# A nanobody against the strand surface of GrlR

The binder covers a patch of β-strands and an adjoining loop on GrlR, a type III secretion system negative regulator from Nitrobacteraceae. The patch combines small and hydrophobic residues, exposed backbone and charged side chains. All structures and outcomes here are computed predictions, untested by experiment.

Target: MLQNGLYSIAFNAGLGGSGGAGVVVLCDGVLLGGDSSLLYKGAYSQRDGKFEATVRTSRHANEIPSLFGLDEATLSFAGTIIRGDARGFGASPQVPDIRLEVHLKFRAPI

Starting nanobody: EVQLVESGGGVVQPGGSLRLSCVASRILDDDSFFAWYRQTPGNQRDWLATILGFSIKSYADSVKGRFTVSRDNAKNTVYLQMNSLRPEDTALYYCRDTQYDYWGQGTLVTVSS

Co-folded model of the target and the binder:
């Protein structure tokens, strides 16, 4: 099961780009984290060795006044829990060409 | 400081339904996180459900499909709709503002046959 704690994440977009990395805290269905450019805010559930998450990303480095196109995206993740770690895939209808492979690794309890 | 007031608890038969309310003393926005927990005597509080904004929700496995979290920003209120209640759902139910880590005082739910 996914314990409450700090996780590192690695993600890879399947469009020929290299991967990226970030951190998240998982706590009682709450997901909070970020990488060098994005904040992550979301919720996660788990059942029978599987997890699901819905994550809203936003840029944390700027504000650009525009018609709702500033930075916000919502991604849905689903995957498998492996001895307290996890791996899965994410997608968003807002960015249909993106399919993320993600790996979470437990780093510390809270 | 945020104050949270739960209500809607009571006595219900197995298979019944209740809706709990949690009124917050702050304006709820799209970044607000709230959660519902319950506690039986001698045990830690068990997490049940989380809501971020209006539509991003998660549930503990024990209540998934039976409980639904929701909110009404005009009333600064978070709800827990509880259906198909079982005797093991008997507990003191708390809402929590997880953004600022405030708790309500709880509302008692008793499911008795």
């Amino acid at each position: 099961m996914l314990q409450n704690g700090l996780y590192s994440i690695a993600f890879n977009a399947g469009l020929g780009g290299s991967g990226g990395a970030g951190v998240v805290v998982l706590c009682d269905g709450v997901l909070l984290g970020g990488d060098s450019s994005l904040l992550y805010k979301g919720a996660y559930s788990q059942r029978d060795g599987k997890f699901e998450a819905t994550v809203r990303t936003s840029r944390h480095a700027n504000e650009i006044p525009s018609l709702f196109g500033l930075d916000e995206a919502t991604l849905s993740f689903a995957g498998t829990i492996i001895r307290g770690d996890a791996r899965g895939f994410g997608a968003s209808p807002q960015v249909p060409d993106i399919r993320l492979e993600v790996h979470l690794k437990f780093r510390a309890p809270i | 400081e945020v104050q949270l007031v739960e209500s809607g608890g009571g006595v219900v038969q197995p298979g019944g339904s209740l809706r709990l309310s949690c009124v917050a003393s702050r304006i709820l926005d799209d970044d607000s996180f709230f959660a519902w927990y319950r506690q039986t005597p001698g045990n830690q509080r068990d997490w049940l459900a989380t809501i971020l904004g209006f539509s991003i929700k998660s549930y503990a496995d024990s209540v998934k499909g039976r409980f639904t979290v929701s909110r009404d920003n005009a009333k600064n209120t978070v709800y827990l709709q509880m259906n198909s209640l079982r005797p093991e759902d008997t507990a003191l139910y708390y809402c929590r503002d997880t953004q600022y880590d405030y708790w309500g005082q709880g509302t008692l739910v008793t499911v008795s046959s």

Numbering is sequential along each chain and follows no antibody scheme. Each variant mutates the baseline, the best binder so far, and is compared with it.

## 1. L28F

Binder L28, in CDR1, has no steady contact with the target. The binder bearing L28F is predicted to engage GrlR less tightly than the baseline does. F28 makes no steady contact either, but salt bridges from binder D30 to target R56 and binder K64 to target E52 disappear, suggesting an indirect effect.

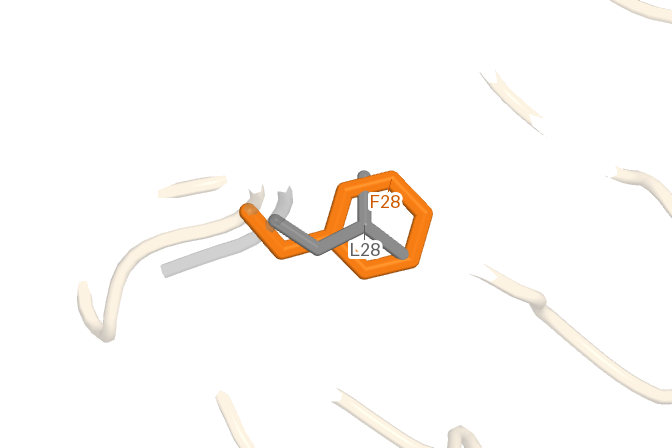
L28F, with no target residue near enough to draw; close-ups show old side chains gray, new ones orange and target residues blue. Dashes in these pictures mark polar contacts in a single prediction; some don't hold up in repeat predictions, and the text doesn't count them.

## 2. I56L

Binder I56, in CDR2, rests against target G42, A43 and T54. Computed for I56L: much weaker binding. No reliable pose emerges. Leucine has the same volume but branches farther from the backbone, so this shallow surface probably selects for shape.

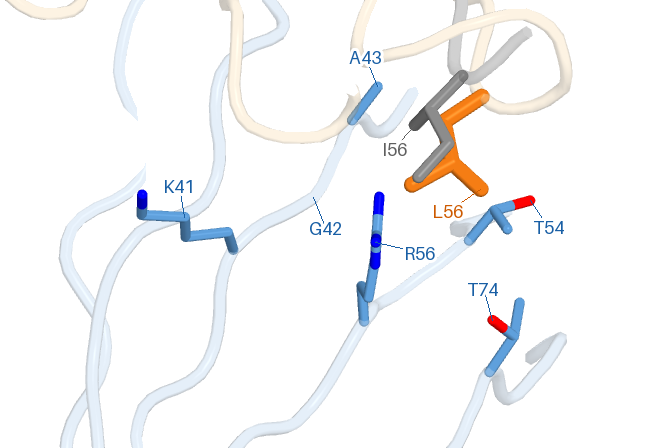
I56L with target K41, G42, A43, T54 and R56.

## 3. F33L

Binder F33 lies against target V30, L32 and K41. The CDR1 mutation F33L is predicted to leave binding about as it is, so the baseline stands. L33 reaches only V30, which suggests that the ring's other contacts are dispensable.

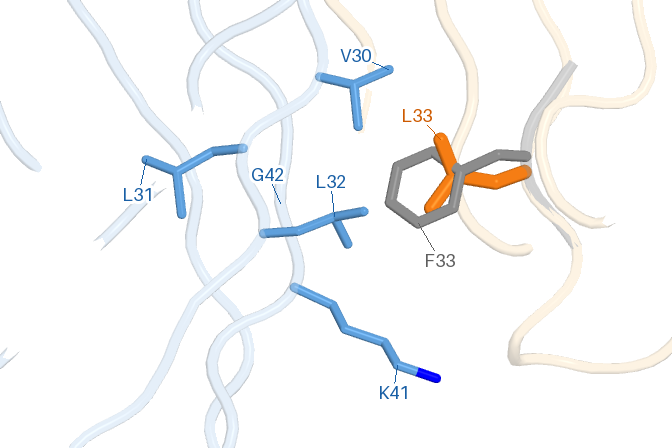
F33L with target V30, L32 and K41.

## 4. I56V

I56V shortens the binder side chain that covers target G42, A43 and T54. This variant is predicted to engage GrlR far less tightly than the baseline does. The model cannot place it with confidence. Valine retains β-branching and leucine retains volume, so the site seems to need both.

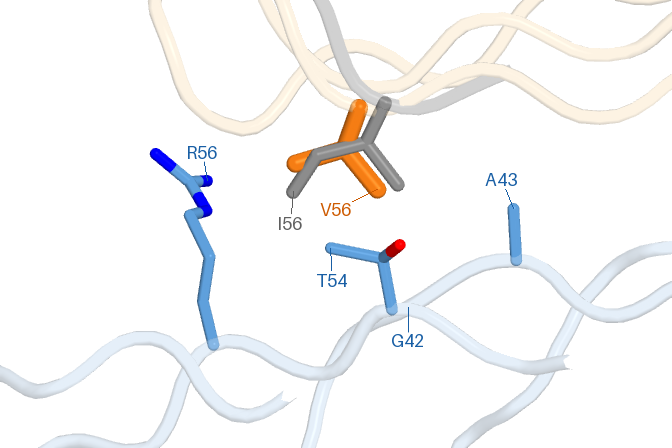
I56V with target G42, A43, T54 and R56.

## 5. D31H

Binder D31, in CDR1, forms salt bridges with target K41 and R56. Computed for D31H: weaker binding. The nanobody adopts another pose, with H31 against target G79. A mostly neutral histidine cannot replace the carboxylate, whose charge probably helps fix the original orientation.

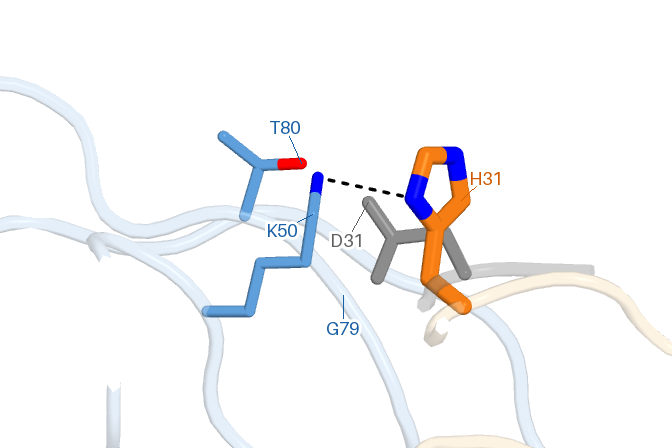
D31H with target K50, G79 and T80, the old binder laid onto the new pose.

## 6. D29E

Binder D29 makes no lasting target contact. The CDR1 mutation D29E is predicted to weaken binding. E29 forms a salt bridge with target K50, but in a different pose, so the new ion pair is not simply added to the existing interface.

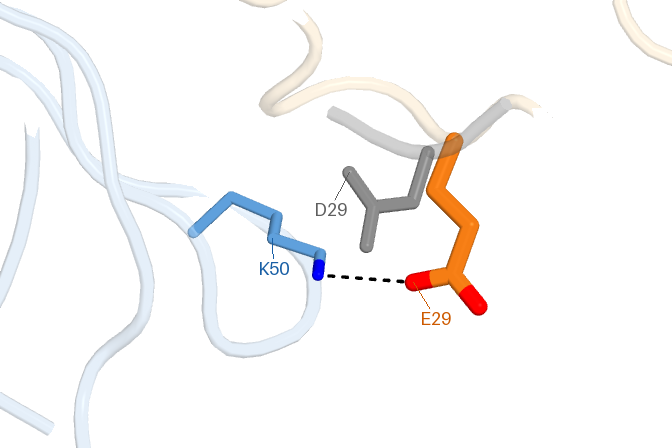
D29E with target K50, the old binder laid onto the new pose.

## 7. F33I

F33I replaces the binder ring that touches target V30, L32 and K41. This variant is predicted to engage GrlR more tightly than the baseline does, and becomes the new baseline. I33 contacts only V30, just as leucine does, so contacts do not explain the gain. Isoleucine's β-branching may favor the local backbone conformation.

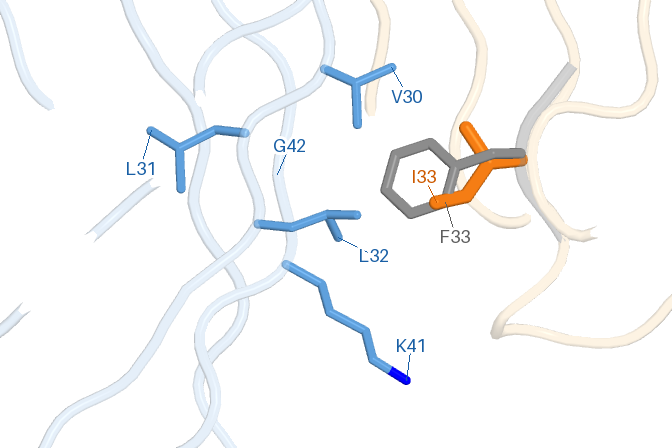
F33I with target V30, L32 and K41.

## 8. T50S

Binder T50, in CDR2, hydrogen-bonds to the backbone of target D28 and touches target V30. Computed for T50S: tighter binding, and the mutation joins F33I in the baseline. S50 keeps the hydrogen bond and gives up V30. The hydroxyl appears to be the useful group, though why losing the methyl helps is unclear.

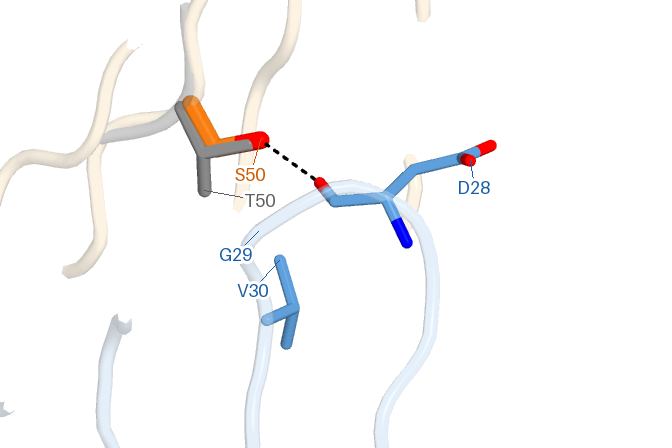
T50S with target D28, G29 and V30.

## 9. L52D

Binder L52 sits against target K41 and G42. The CDR2 mutation L52D is predicted to weaken binding greatly. No dependable complex is modelled. Although a nearby lysine might seem to invite an acid, leucine probably covers its aliphatic stem and the glycine, where a carboxylate would be costly to bury.

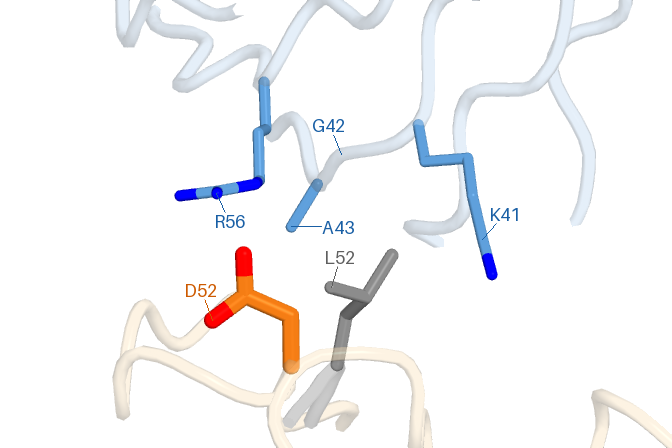
L52D with target K41, G42, A43 and R56.

## 10. S58G

Binder S58, in CDR2, hydrogen-bonds to the backbone of target G29 and nestles against G29, A43 and Y44. With S58G, the binder is predicted to engage GrlR about as tightly as the baseline does, and serine stays. G58 only grazes those residues and target S45. However, binder D61 gains a backbone hydrogen bond to target R47, and binder K64 reaches S45, perhaps compensating.

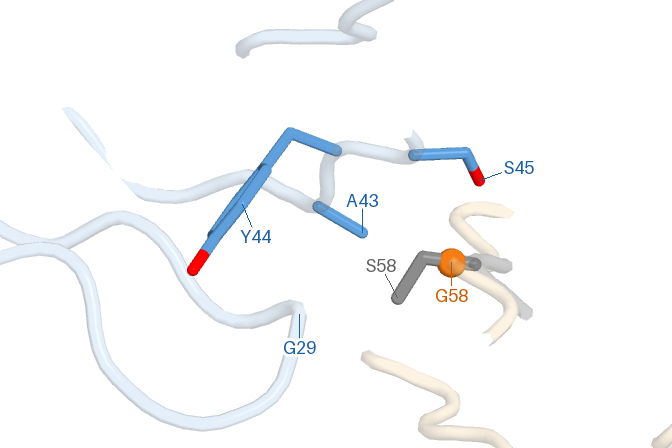
S58G with target G29, A43, Y44 and S45.

## 11. S58T

S58T adds a methyl to the binder serine lodged among target G29, A43 and Y44. Computed for this variant: much weaker binding. Its placement on the target becomes uncertain. Since glycine is tolerated, the likely cause is lack of room for a branch.

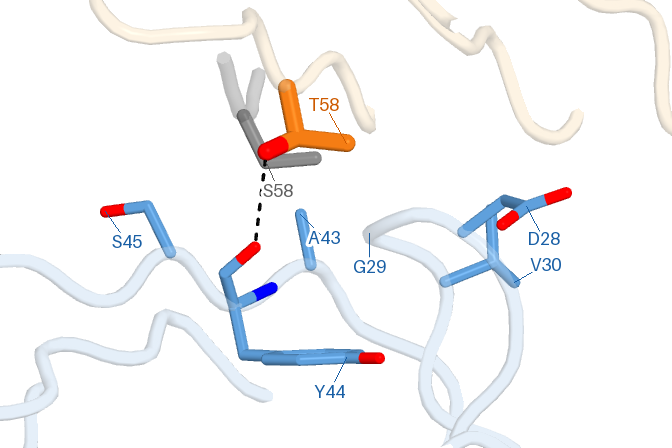
S58T with target G29, A43, Y44 and S45.

## 12. S58D

The same serine, bonded to the backbone of target G29, now becomes an acid. The CDR2 mutation S58D is predicted to weaken binding. The nanobody relocates, with D58 hydrogen-bonding to target S76 and touching P93. The original niche probably cannot hold a larger, charged group.

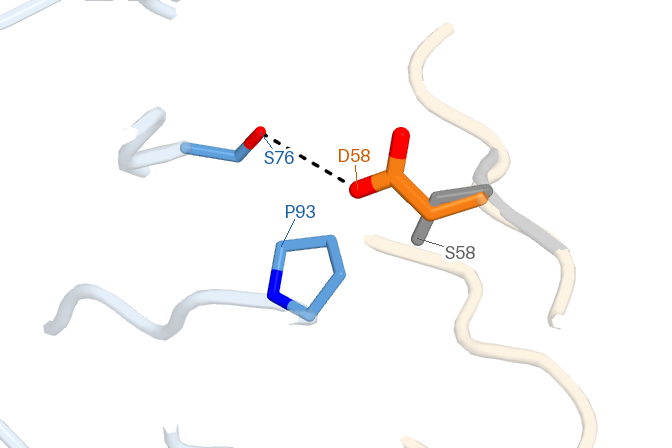
S58D with target S76 and P93, the old binder laid onto the new pose.

## 13. S50N

Binder S50 hydrogen-bonds to the backbone of target D28. The binder bearing S50N is predicted to engage GrlR less tightly than the baseline does. N50 bonds to the backbones of target D28 and G29 and touches V30, but binder K64 loses its salt bridge to target E52. The larger amide may buy local contacts by shifting the wider interface.

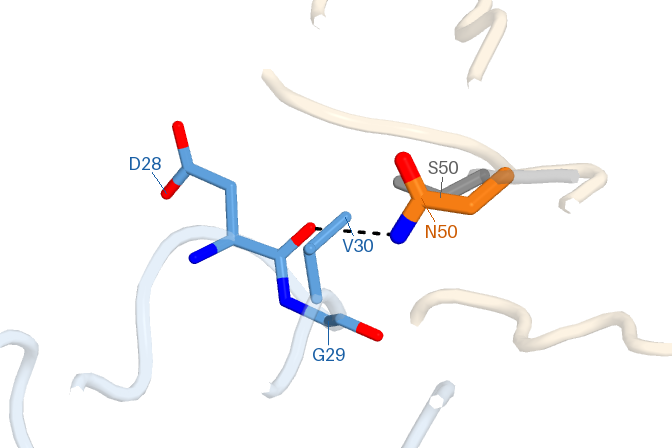
S50N with target D28, G29 and V30.

## 14. Q99N

Binder Q99, in CDR3, has no persistent contact with GrlR. Computed for Q99N: tighter binding, so it enters the baseline. N99 also lacks steady contact, but binder I33 now reaches target L32. The shorter side chain may act indirectly, letting CDR1 settle against the hydrophobic patch.

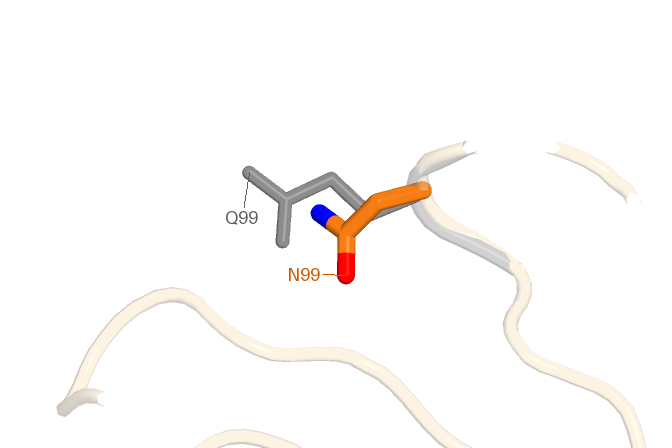
Q99N, with no target residue near enough to draw.

## 15. S50T

S50T restores the original threonine where binder S50 bonds to the backbone of target D28. This CDR2 mutation is predicted to leave binding essentially unchanged, and serine is retained. T50 keeps the bond and regains target V30, while binder S58 gains a hydrogen bond to the backbone of target Y44 and stops packing against G29. Serine's earlier advantage thus seems to depend on context, since N99 is now present.

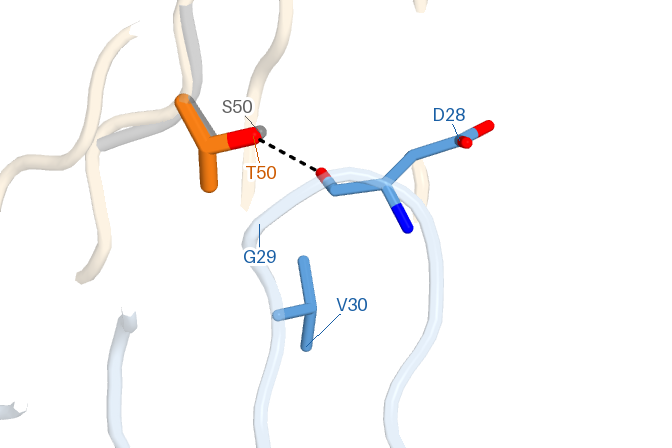
S50T with target D28, G29 and V30.

## 16. D31F

Binder D31 leans on target K41 and forms salt bridges with both K41 and R56. The binder bearing D31F is predicted to engage GrlR far less tightly than the baseline does. The model finds no convincing arrangement. Phenylalanine removes the charge and adds bulk; together with histidine, it points to a need for an acid here.

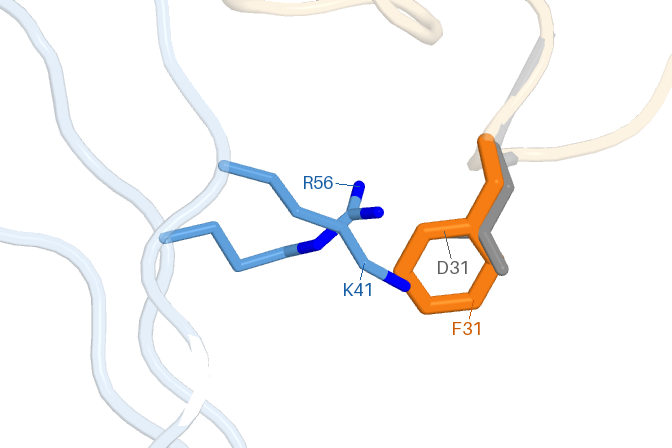
D31F with target K41 and R56, the variant laid onto the earlier design's pose.

## What GrlR asks of a binder

The best design carries F33I, T50S and Q99N. It is predicted to bind far more tightly than the starting nanobody, with a confidently modelled interface.

Final nanobody: EVQLVESGGGVVQPGGSLRLSCVASRILDDDSIFAWYRQTPGNQRDWLASILGFSIKSYADSVKGRFTVSRDNAKNTVYLQMNSLRPEDTALYYCRDTNYDYWGQGTLVTVSS

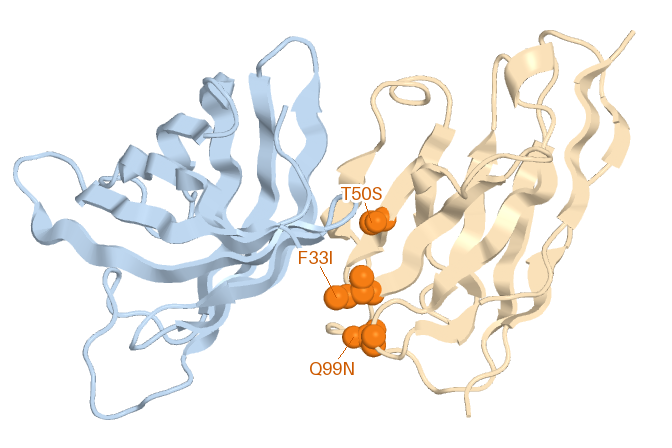
The final complex, with target pale blue, binder pale orange and side chains differing from the start as orange spheres.

The predictions favor an acid at binder position 31, facing target K41 and R56, and hydrophobic cover for the strands: leucine at 52 over target K41 and G42, and specifically isoleucine at 56 over G42, A43 and T54. Isoleucine is also preferred at binder 33, against target V30 and L32. Near the target's D28–G29 loop, they favor a small hydroxyl side chain at binder 50 and serine or glycine at 58. Asparagine at binder 99 seems to help indirectly.

The binder's framework contributes too, although these positions are not varied: Y37 and W47 hold target D28, D61 pairs with target R47, and K64 with target E52. Binder D30 and Y59 add backbone hydrogen bonds to target R56 and S45, respectively.

The predictions disfavor losing the charge at binder 31, adding one at 52, reshaping 56, enlarging 58 or placing an amide at 50. Even binder L28 and D29, without steady contacts, call for caution, and a new contact is no sign of improvement when the pose changes to make it.